# Redesigning a nanobody against a DUF5348 domain, one variant at a time

The surface this binder covers is a stretch of β-strand and the loops beside it. Greasy and aromatic side chains lie close to small polar ones, and a histidine and an arginine stand together on one loop. The target is a DUF5348 domain-containing protein from Eubacteriales, and the binder is a nanobody, a single antibody domain that makes most of its contacts through three loops, CDR1 to CDR3.

Target sequence: MIRKGYLAYNHRYSRYEIVFSTDETYMLHCGDCFSIYDTDSGHYVPTRIEYDTNWYLIGTSLKTGALVKINM

Starting nanobody: QVQLQESGGGLVQAGGSLRLSCAASGSISIIERMGWYRQAPGKLRELVAAIYAGVITFYADSVKGRFTISRDNAKNTVYLQMNSLKAEDTAVYYCNALITSSSEEYEYWGQGTQVTVSS

Structure prediction before any mutation:
């Protein structure tokens, strides 16, 4: 099932999460794959979140508020 | 120890507008979420609108297109602009904030402000 949500940083756990609603989030772990909306291209692009000193996404910028889709 | 102060409630005719404000004060650290809930007599408290991380907004279906939540990060204040008000919007509106301090998450509620929409 494809779900849309937004990336946000959770300061309690020091991890990014996908926020689907006020009551439902998905805490991200290294290696989790999803698509992120690239405002420059106007398309969702596949990416993966990883951690090395800081959290980052493969091939794109990690930004709070970015629109994402994840298959779960 | 955080305090939430609501303002802007009152009596308004259907079709009118009100703007609610909620200012957070005290030992403010990191605000994860601020939002507005409402409770009408005999009903459960329900979400109206919330803002996460200062930029991500959610709205109840019943208020989409009519209400707008916004936040002034410099003032730790959240606003709810309520347009095209209906009798069904009559309720006590409560401000809510979720704040993280020292790896602990704390939830705060305001005392509530009454909104009454007359037909």
């Amino acid at each position: 099932m494809i779900r849309k949500g937004y990336l946000a940083y959770n300061h309690r756990y020091s991890r990014y999460e996908i926020v689907f609603s006020t009551d439902e989030t998905y805490m991200l772990h290294c290696g989790d794959c999803f698509s992120i909306y690239d405002t420059d291209s106007g398309h969702y692009v596949p990416t993966r979140i990883e951690y090395d000193t800081n959290w980052y996404l493969i091939g794109t910028s990690l930004k709070t508020g970015a629109l994402v889709k994840i298959n779960m | 120890q955080v305090q939430l102060q609501e303002s802007g409630g009152g009596l308004v005719q259907a079709g009118g507008s009100l703007r609610l404000s909620c200012a957070a004060s005290g030992s403010i650290s990191i605000i994860e979420r601020m939002g507005w809930y409402r409770q009408a007599p005999g009903k459960l408290r329900e979400l109206v609108a919330a803002i996460y991380a200062g930029v991500i907004t959610f709205y109840a279906d019943s208020v989409k297109g009519r209400f707008t939540i916004s936040r002034d990060n410099a003032k730790n204040t959240v606003y709810l602009q309520m347009n095209s008000l209906k009798a069904e919007d009559t309720a006590v509106y409560y401000c809510n904030a979720l704040i993280t301090s020292s790896s602990e998450e704390y939830e705060y509620w305001g005392q509530g402000t009454q909104v009454t929409v007359s037909s």

Both chains are numbered sequentially from their first residue, so the nanobody numbers follow no antibody scheme. At the start, CDR1 sits on the target's His11 through Ile30 and Glu32, with Glu32 also hydrogen-bonding to that histidine. CDR2 covers the strands: Tyr52 lies on Val19, Ile56 on Tyr6 and Gly65, and Phe58 on a patch running from Tyr6 through Val19 to Thr22. Framework Leu47 adds to the contact with Thr22, and CDR3 reaches Arg12 through Thr100 and Glu105.

The structures are models, and whether a mutation strengthens, weakens or preserves binding is likewise a computed judgment, not a measurement. Each variant is built on the parent, the best design so far, and replaces it only if predicted to bind better.

## 1. Y52R

The first mutation replaces Tyr52, in the middle of CDR2, with arginine. In the parent, this tyrosine rests its ring against the target's Val19, on a strand.

Incorporating Y52R is predicted to reduce affinity, and the parent stays as it was. The model finds no dependable placement for Arg52, so its new contacts can't be read. A likely reason is that a charged, flexible chain is a poor substitute for an aromatic ring against a greasy valine.

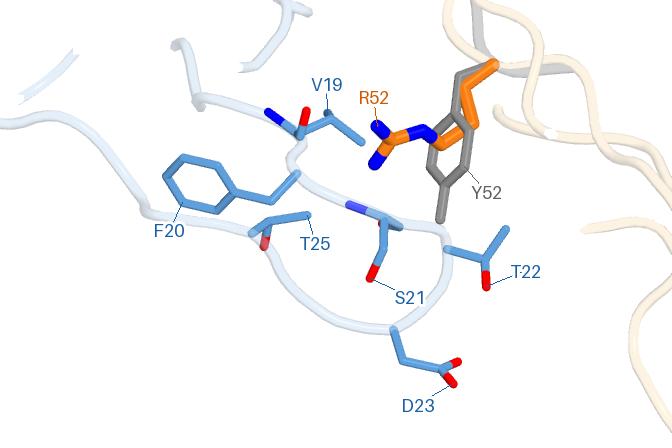
Close-up of Y52R, laid onto the earlier design's pose, with the old side chain in gray, the new one in orange and the target's residues, Val19 to Asp23 and Thr25, in blue. Here and below, any dashes link polar atoms that lie close in one sampled model; only those that persist from model to model count as bonds in the text.

## 2. S103T

Ser103 lies in CDR3 and makes only marginal contact with the target's Arg12. The mutation to threonine keeps the hydroxyl and adds one methyl group.

S103T, binder against the target: a predicted improvement on the parent. This variant becomes the new parent. Thr103 itself touches Arg12 as lightly as the serine did. Elsewhere, the binder's Val55 now packs against the target's Thr64, while the binder's Glu32 ends up near the target's Glu17, two negative charges side by side. The contacts at position 103 don't explain the gain; the new packing by Val55 may contribute.

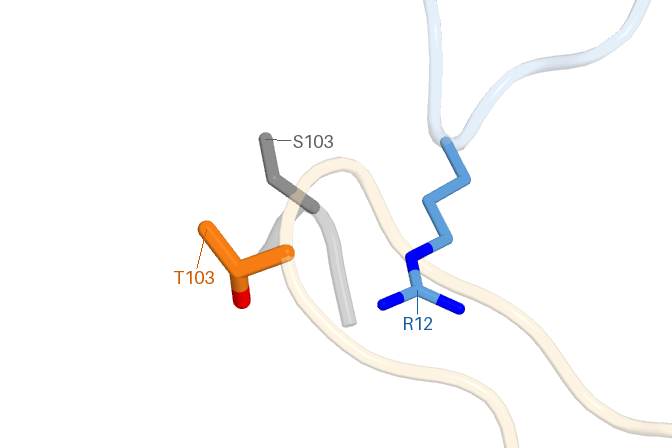
Close-up of S103T beside the target's Arg12.

## 3. Y52F

This variant returns to Tyr52, which in the new parent packs on the target's Ala8 and Val19 and hydrogen-bonds to Glu17. Phenylalanine keeps the ring and removes only the hydroxyl.

Versus the parent, Y52F is predicted to bind far worse, so Tyr52 is retained. The modelled position of Phe52 can't be trusted, which leaves its contacts unknown. The simplest inference is that the hydroxyl matters: without it, the side chain has no means of hydrogen-bonding to Glu17.

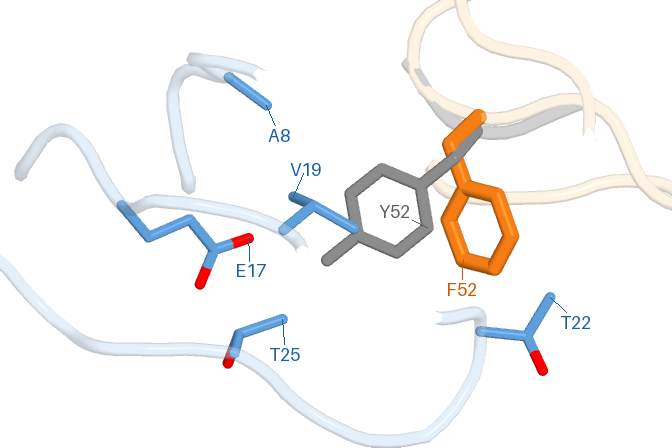
Close-up of Y52F, laid onto the earlier design's pose, with the target's Ala8, Glu17, Val19, Thr22 and Thr25.

## 4. Y52W

The same tyrosine, with the same contacts to the target's Ala8, Val19 and Glu17, is now exchanged for tryptophan. The side chain stays aromatic but becomes larger, and its polar group is an indole nitrogen instead of a hydroxyl.

Variant Y52W, scored against the target: a large predicted loss in affinity. The parent carries on unchanged. Here too the model doesn't settle on a reliable arrangement. Tryptophan's extra bulk probably fits poorly in a space occupied by tyrosine, so being aromatic doesn't seem to be enough.

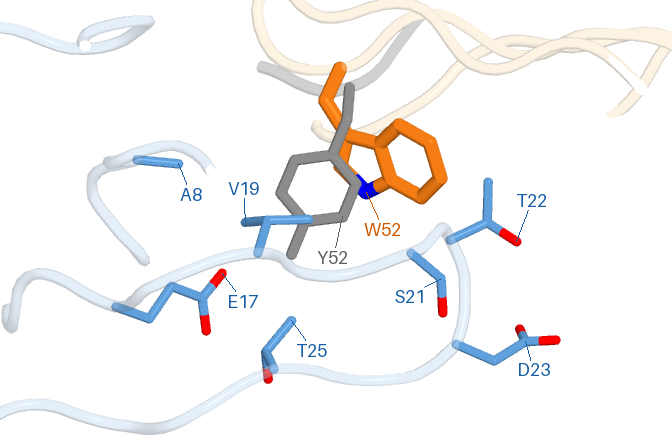
Close-up of Y52W, laid onto the earlier design's pose, with the target's Ala8, Glu17, Val19, Ser21, Thr22, Asp23 and Thr25.

## 5. T100R + S102L

Two CDR3 residues change together. Thr100 grazes the target's Arg12, and Ser102 grazes both His11 and Arg12. Arginine at 100 brings a long, positively charged chain, while leucine at 102 swaps a small polar group for a greasy one.

Incorporating T100R + S102L is predicted to reduce affinity severely, and neither mutation is kept. Neither new side chain has a well-defined place in the model. Arg100 would bring positive charge towards the target's own Arg12, a plausible source of repulsion, but the mutations were made together and the loss can't be divided between them.

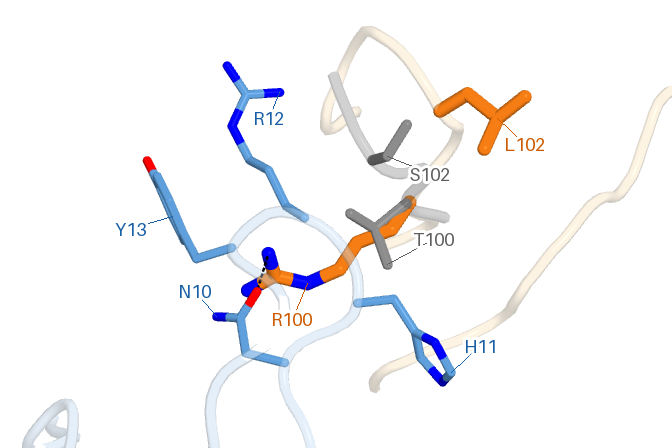
Close-up of T100R + S102L, with the target's Asn10, His11, Arg12 and Tyr13.

## 6. I30Y + E105D

This variant pairs a mutation in CDR1 with one in CDR3. Ile30 packs on the target's His11, and tyrosine would put an aromatic ring there. Glu105 only brushes the target's Arg12, and aspartate keeps its negative charge on a shorter chain.

I30Y + E105D, binder against the target: a predicted improvement on the parent. Both mutations are carried forward. Tyr30 still packs on His11, Asp105 now forms a salt bridge with Arg12, and the backbone of the binder's Thr103 gains a hydrogen bond to the same arginine. The new pairing of opposite charges is a sensible explanation, though the model doesn't show how much Tyr30 contributes.

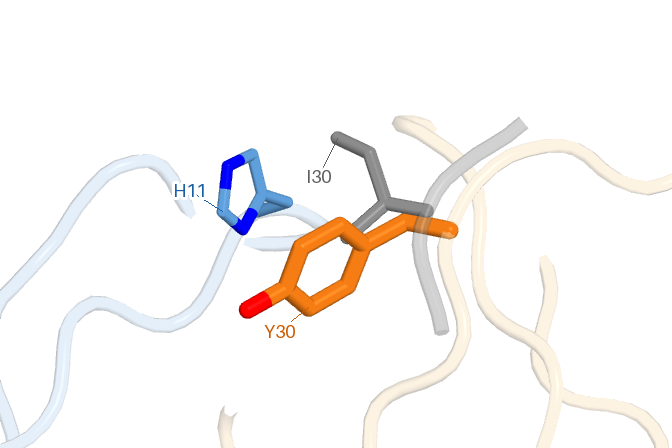
Close-up of I30Y beside the target's His11.

## 7. D105Q

Asp105 in CDR3 is now salt-bridged to the target's Arg12. Glutamine is longer and still polar, but it has no charge.

Versus the parent, D105Q is predicted to bind worse, so the aspartate stays. Gln105 does pack on Arg12, which means contact survives while the salt bridge disappears. The likely lesson is that a positively charged partner rewards negative charge more than mere proximity.

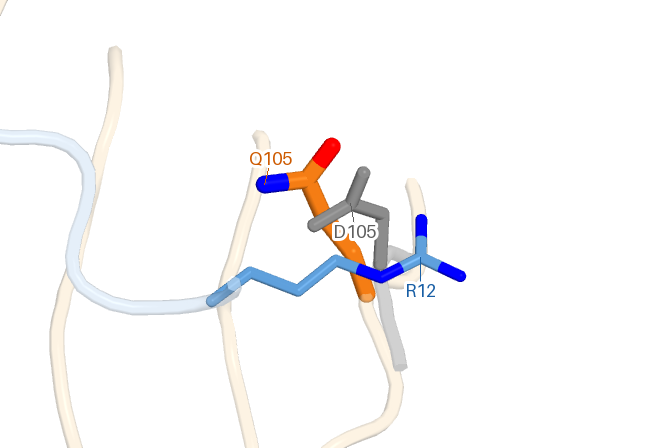
Close-up of D105Q beside the target's Arg12.

## 8. Y52T

Tyr52 still packs on the target's Ala8 and Val19 and hydrogen-bonds to Glu17. Threonine retains a hydroxyl but loses the whole ring and much of the reach.

Variant Y52T, scored against the target: a large predicted loss in affinity. Tyr52 remains in the parent. The model gives no trustworthy position for Thr52. Threonine is probably too small to cover Ala8 and Val19, so a hydroxyl alone doesn't replace tyrosine.

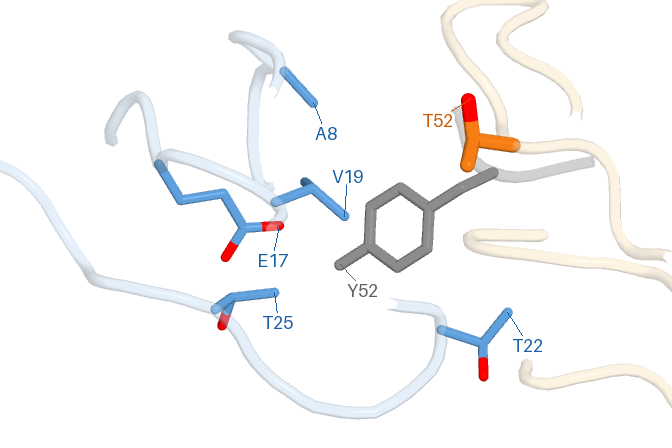
Close-up of Y52T, laid onto the earlier design's pose, with the target's Ala8, Glu17, Val19, Thr22 and Thr25.

## 9. S101R

Ser101, in CDR3, lies at the edge of the target's His11 and Arg12 with only slight contact to either. The mutation to arginine adds length and a positive charge.

Incorporating S101R is predicted to reduce affinity severely, and the serine is kept. Arg101 finds no lasting contact with the target, although the binder's neighboring Glu104 picks up a salt bridge with Arg12. That gain doesn't fit the size of the loss, and the contacts leave it unexplained. A second positive charge near Arg12 may be unwelcome, but that is only a possibility.

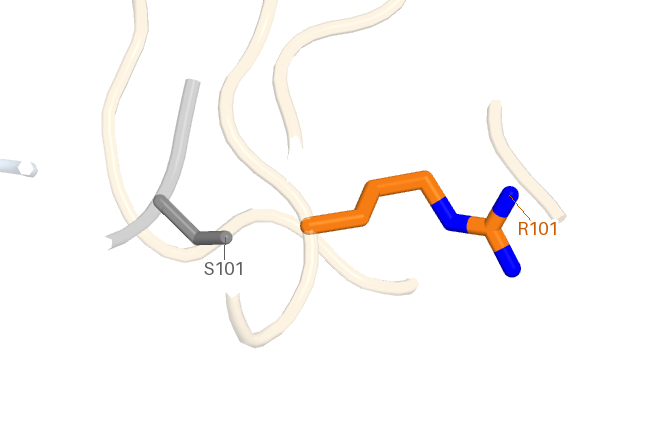
Close-up of S101R, with the old binder laid onto the new pose; no target residue is close enough to be drawn.

## 10. E32R

Glu32 in CDR1 sits near the target's Glu17, negative beside negative. Arginine reverses the charge at this position.

E32R, binder against the target: a predicted improvement on the parent. Arg32 enters the new parent. It forms a salt bridge with Glu17, and the binder's Thr100 now packs on the target's Arg12. Turning a likely repulsion into an attraction is a natural reading of the gain.

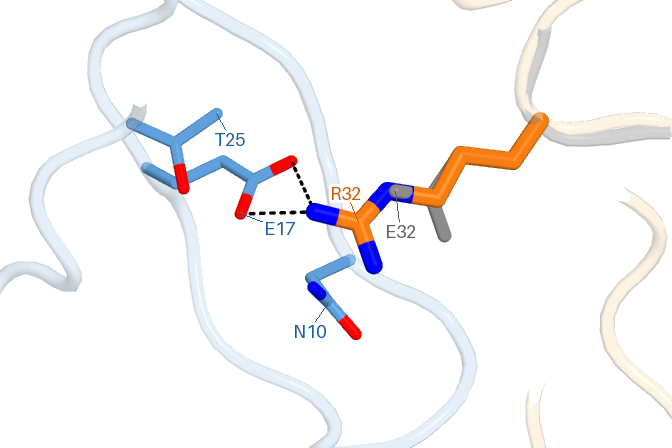
Close-up of E32R, with the target's Asn10, Glu17 and Thr25.

## 11. R32D

The next mutation is at the same CDR1 position, where Arg32 is salt-bridged to the target's Glu17. Aspartate is shorter and negatively charged.

Versus the parent, R32D is predicted to bind far worse, and Arg32 stays. The model doesn't place Asp32 with any confidence. Losing the salt bridge and setting a negative charge near Glu17 again would plausibly account for the result, in keeping with the gain seen for E32R.

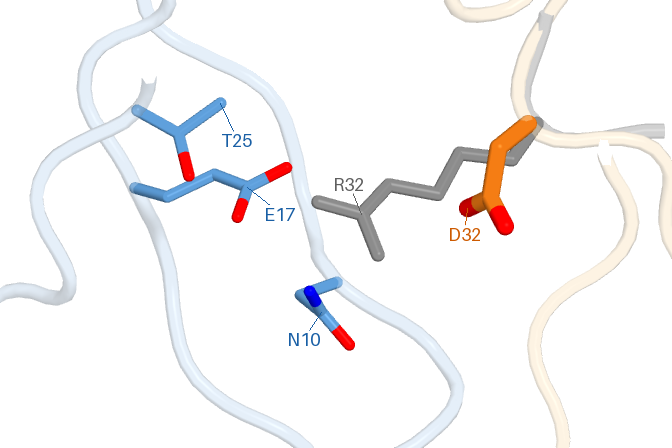
Close-up of R32D, laid onto the earlier design's pose, with the target's Asn10, Glu17 and Thr25.

## 12. Y30F + D105S

Tyr30 in CDR1 packs on the target's His11, and Asp105 in CDR3 holds a salt bridge with Arg12. Phenylalanine removes the tyrosine's hydroxyl, while serine removes the aspartate's charge and some of its size.

Variant Y30F + D105S, scored against the target: a predicted loss in affinity. The parent keeps both original residues. Phe30 still packs on His11, but Ser105 scarcely meets Arg12, and the binder's Thr100 loses its packing there too. The missing salt bridge is the likelier cause, in line with D105Q, but Y30F isn't tested alone and could share the blame.

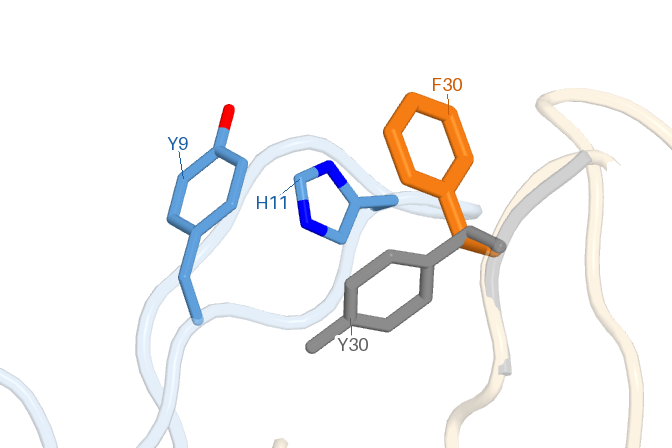
Close-up of Y30F, with the target's Tyr9 and His11.

## 13. R32D + T103G

R32D appears again, this time with a CDR3 mutation. Arg32 is salt-bridged to the target's Glu17, and the backbone of Thr103 hydrogen-bonds to Arg12. Glycine at 103 removes the side chain and makes the loop more flexible.

Incorporating R32D + T103G is predicted to reduce affinity severely, and the parent stands. Neither replacement has a dependable position in the model. R32D alone, tested in the same parent, already brings a large predicted loss, so the charge reversal may be sufficient explanation. What T103G adds can't be told.

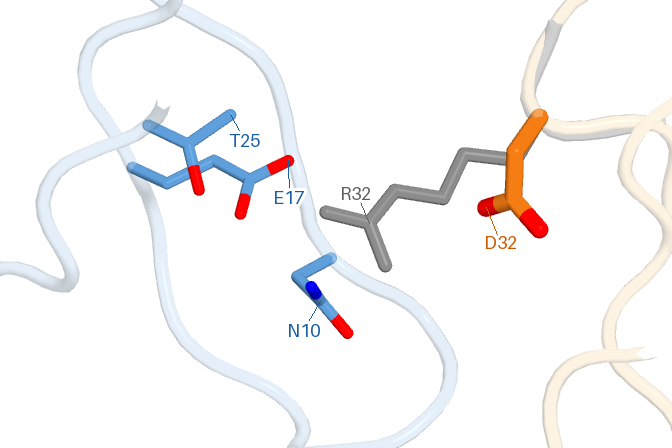
Close-up of R32D, laid onto the earlier design's pose, with the target's Asn10, Glu17 and Thr25.

## 14. D105N

Asp105, salt-bridged to the target's Arg12, is replaced by asparagine, which is nearly the same size but neutral. This is a close test of charge at the position.

D105N, binder against the target: a predicted regression from the parent. Asp105 is retained. Asn105 makes only fleeting contact with Arg12, and the salt bridge is gone. With size almost constant, the lost negative charge is the most likely reason.

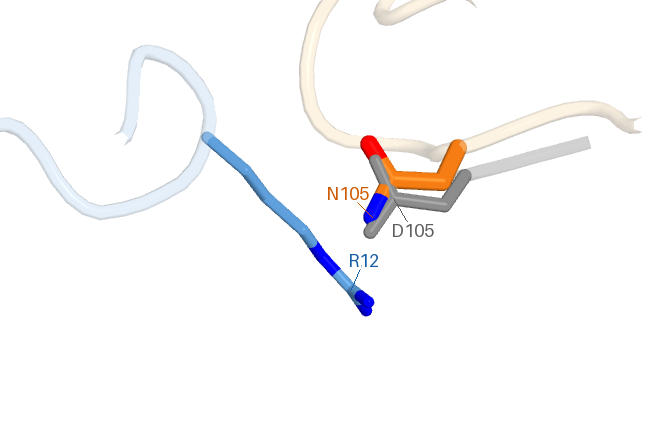
Close-up of D105N beside the target's Arg12.

## 15. A53V

Ala53 in CDR2, next to Tyr52, lies close to the target's Ala8 and Thr64 but hardly contacts them. Valine is a modest enlargement that stays greasy.

Versus the parent, A53V is predicted to bind far worse, so the alanine remains. Val53 does pack on Thr64, but its neighbors on the binder shift. Tyr52 gives up Ala8 and its hydrogen bond to Glu17, turning instead to pack on Thr22 and hydrogen-bond to that residue's backbone, while Arg33 loses its packing on Thr22. The added bulk probably displaces Tyr52 from its better position.

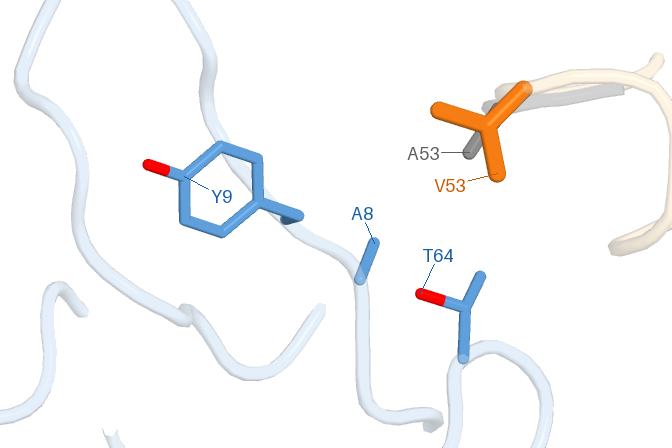
Close-up of A53V, with the target's Ala8, Tyr9 and Thr64.

## 16. A50S

Ala50, at the start of CDR2, comes near the target's Thr22 with little real contact. Serine is only slightly larger and brings a hydroxyl.

Variant A50S, scored against the target: no predicted change in affinity. With no gain to justify a replacement, the parent keeps Ala50. Ser50 hydrogen-bonds to Thr22 and packs on it, and the binder's Tyr52 adds packing on Thr25. Against that, Val55 loses Thr64 and Phe58 loses Thr22, so the gains and losses may roughly cancel.

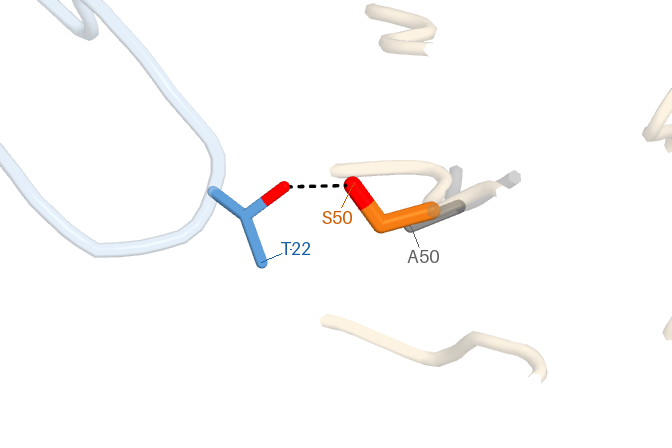
Close-up of A50S beside the target's Thr22.

## The final design

The overall best design carries I30Y + E32R + S103T + E105D relative to the start, and its predicted affinity is far better.

Final nanobody: QVQLQESGGGLVQAGGSLRLSCAASGSISYIRRMGWYRQAPGKLRELVAAIYAGVITFYADSVKGRFTISRDNAKNTVYLQMNSLKAEDTAVYYCNALITSSTEDYEYWGQGTQVTVSS

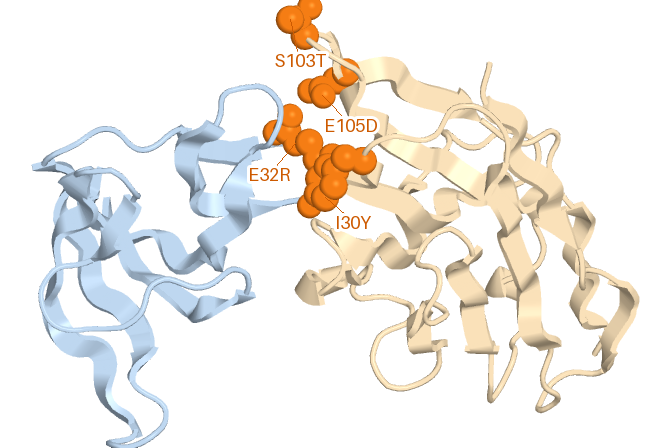
The whole final complex, target in pale blue and binder in pale orange, with the side chains that differ from the start shown as orange spheres.

## What this target wants from a binder

The predictions favor matching charge at two points. Near the target's Glu17, position 32 should be positive: arginine is modelled to help, and aspartate to hurt badly. Near the target's Arg12, position 105 should be negative. Aspartate outperforms the neutral glutamine and asparagine, and serine also falls short, though alongside Y30F. Glu104 adds a second modelled salt bridge to Arg12, but is never varied.

Position 52 calls for tyrosine, whose ring covers Ala8 and Val19 while its hydroxyl reaches Glu17. Arginine, phenylalanine, tryptophan and threonine are all predicted to be worse. Its neighbor, position 53, should stay small, since valine there appears to disturb the tyrosine. Position 50 is more forgiving and accepts alanine or serine.

The rest of the greasy contact comes from Leu47, Val55, Ile56 and Phe58, which are untested, so their importance is inferred from their contacts alone. An aromatic residue at position 30 suits His11 in the models, but its own contribution is never isolated. Threonine at 103 is favored over serine for reasons the contacts leave unclear.

The main things to avoid are neutralizing Asp105, placing negative charge near Glu17 and crowding Tyr52. Arginine in CDR3 near Arg12 also looks risky: S101R is predicted to be costly by itself, and T100R only in company with S102L.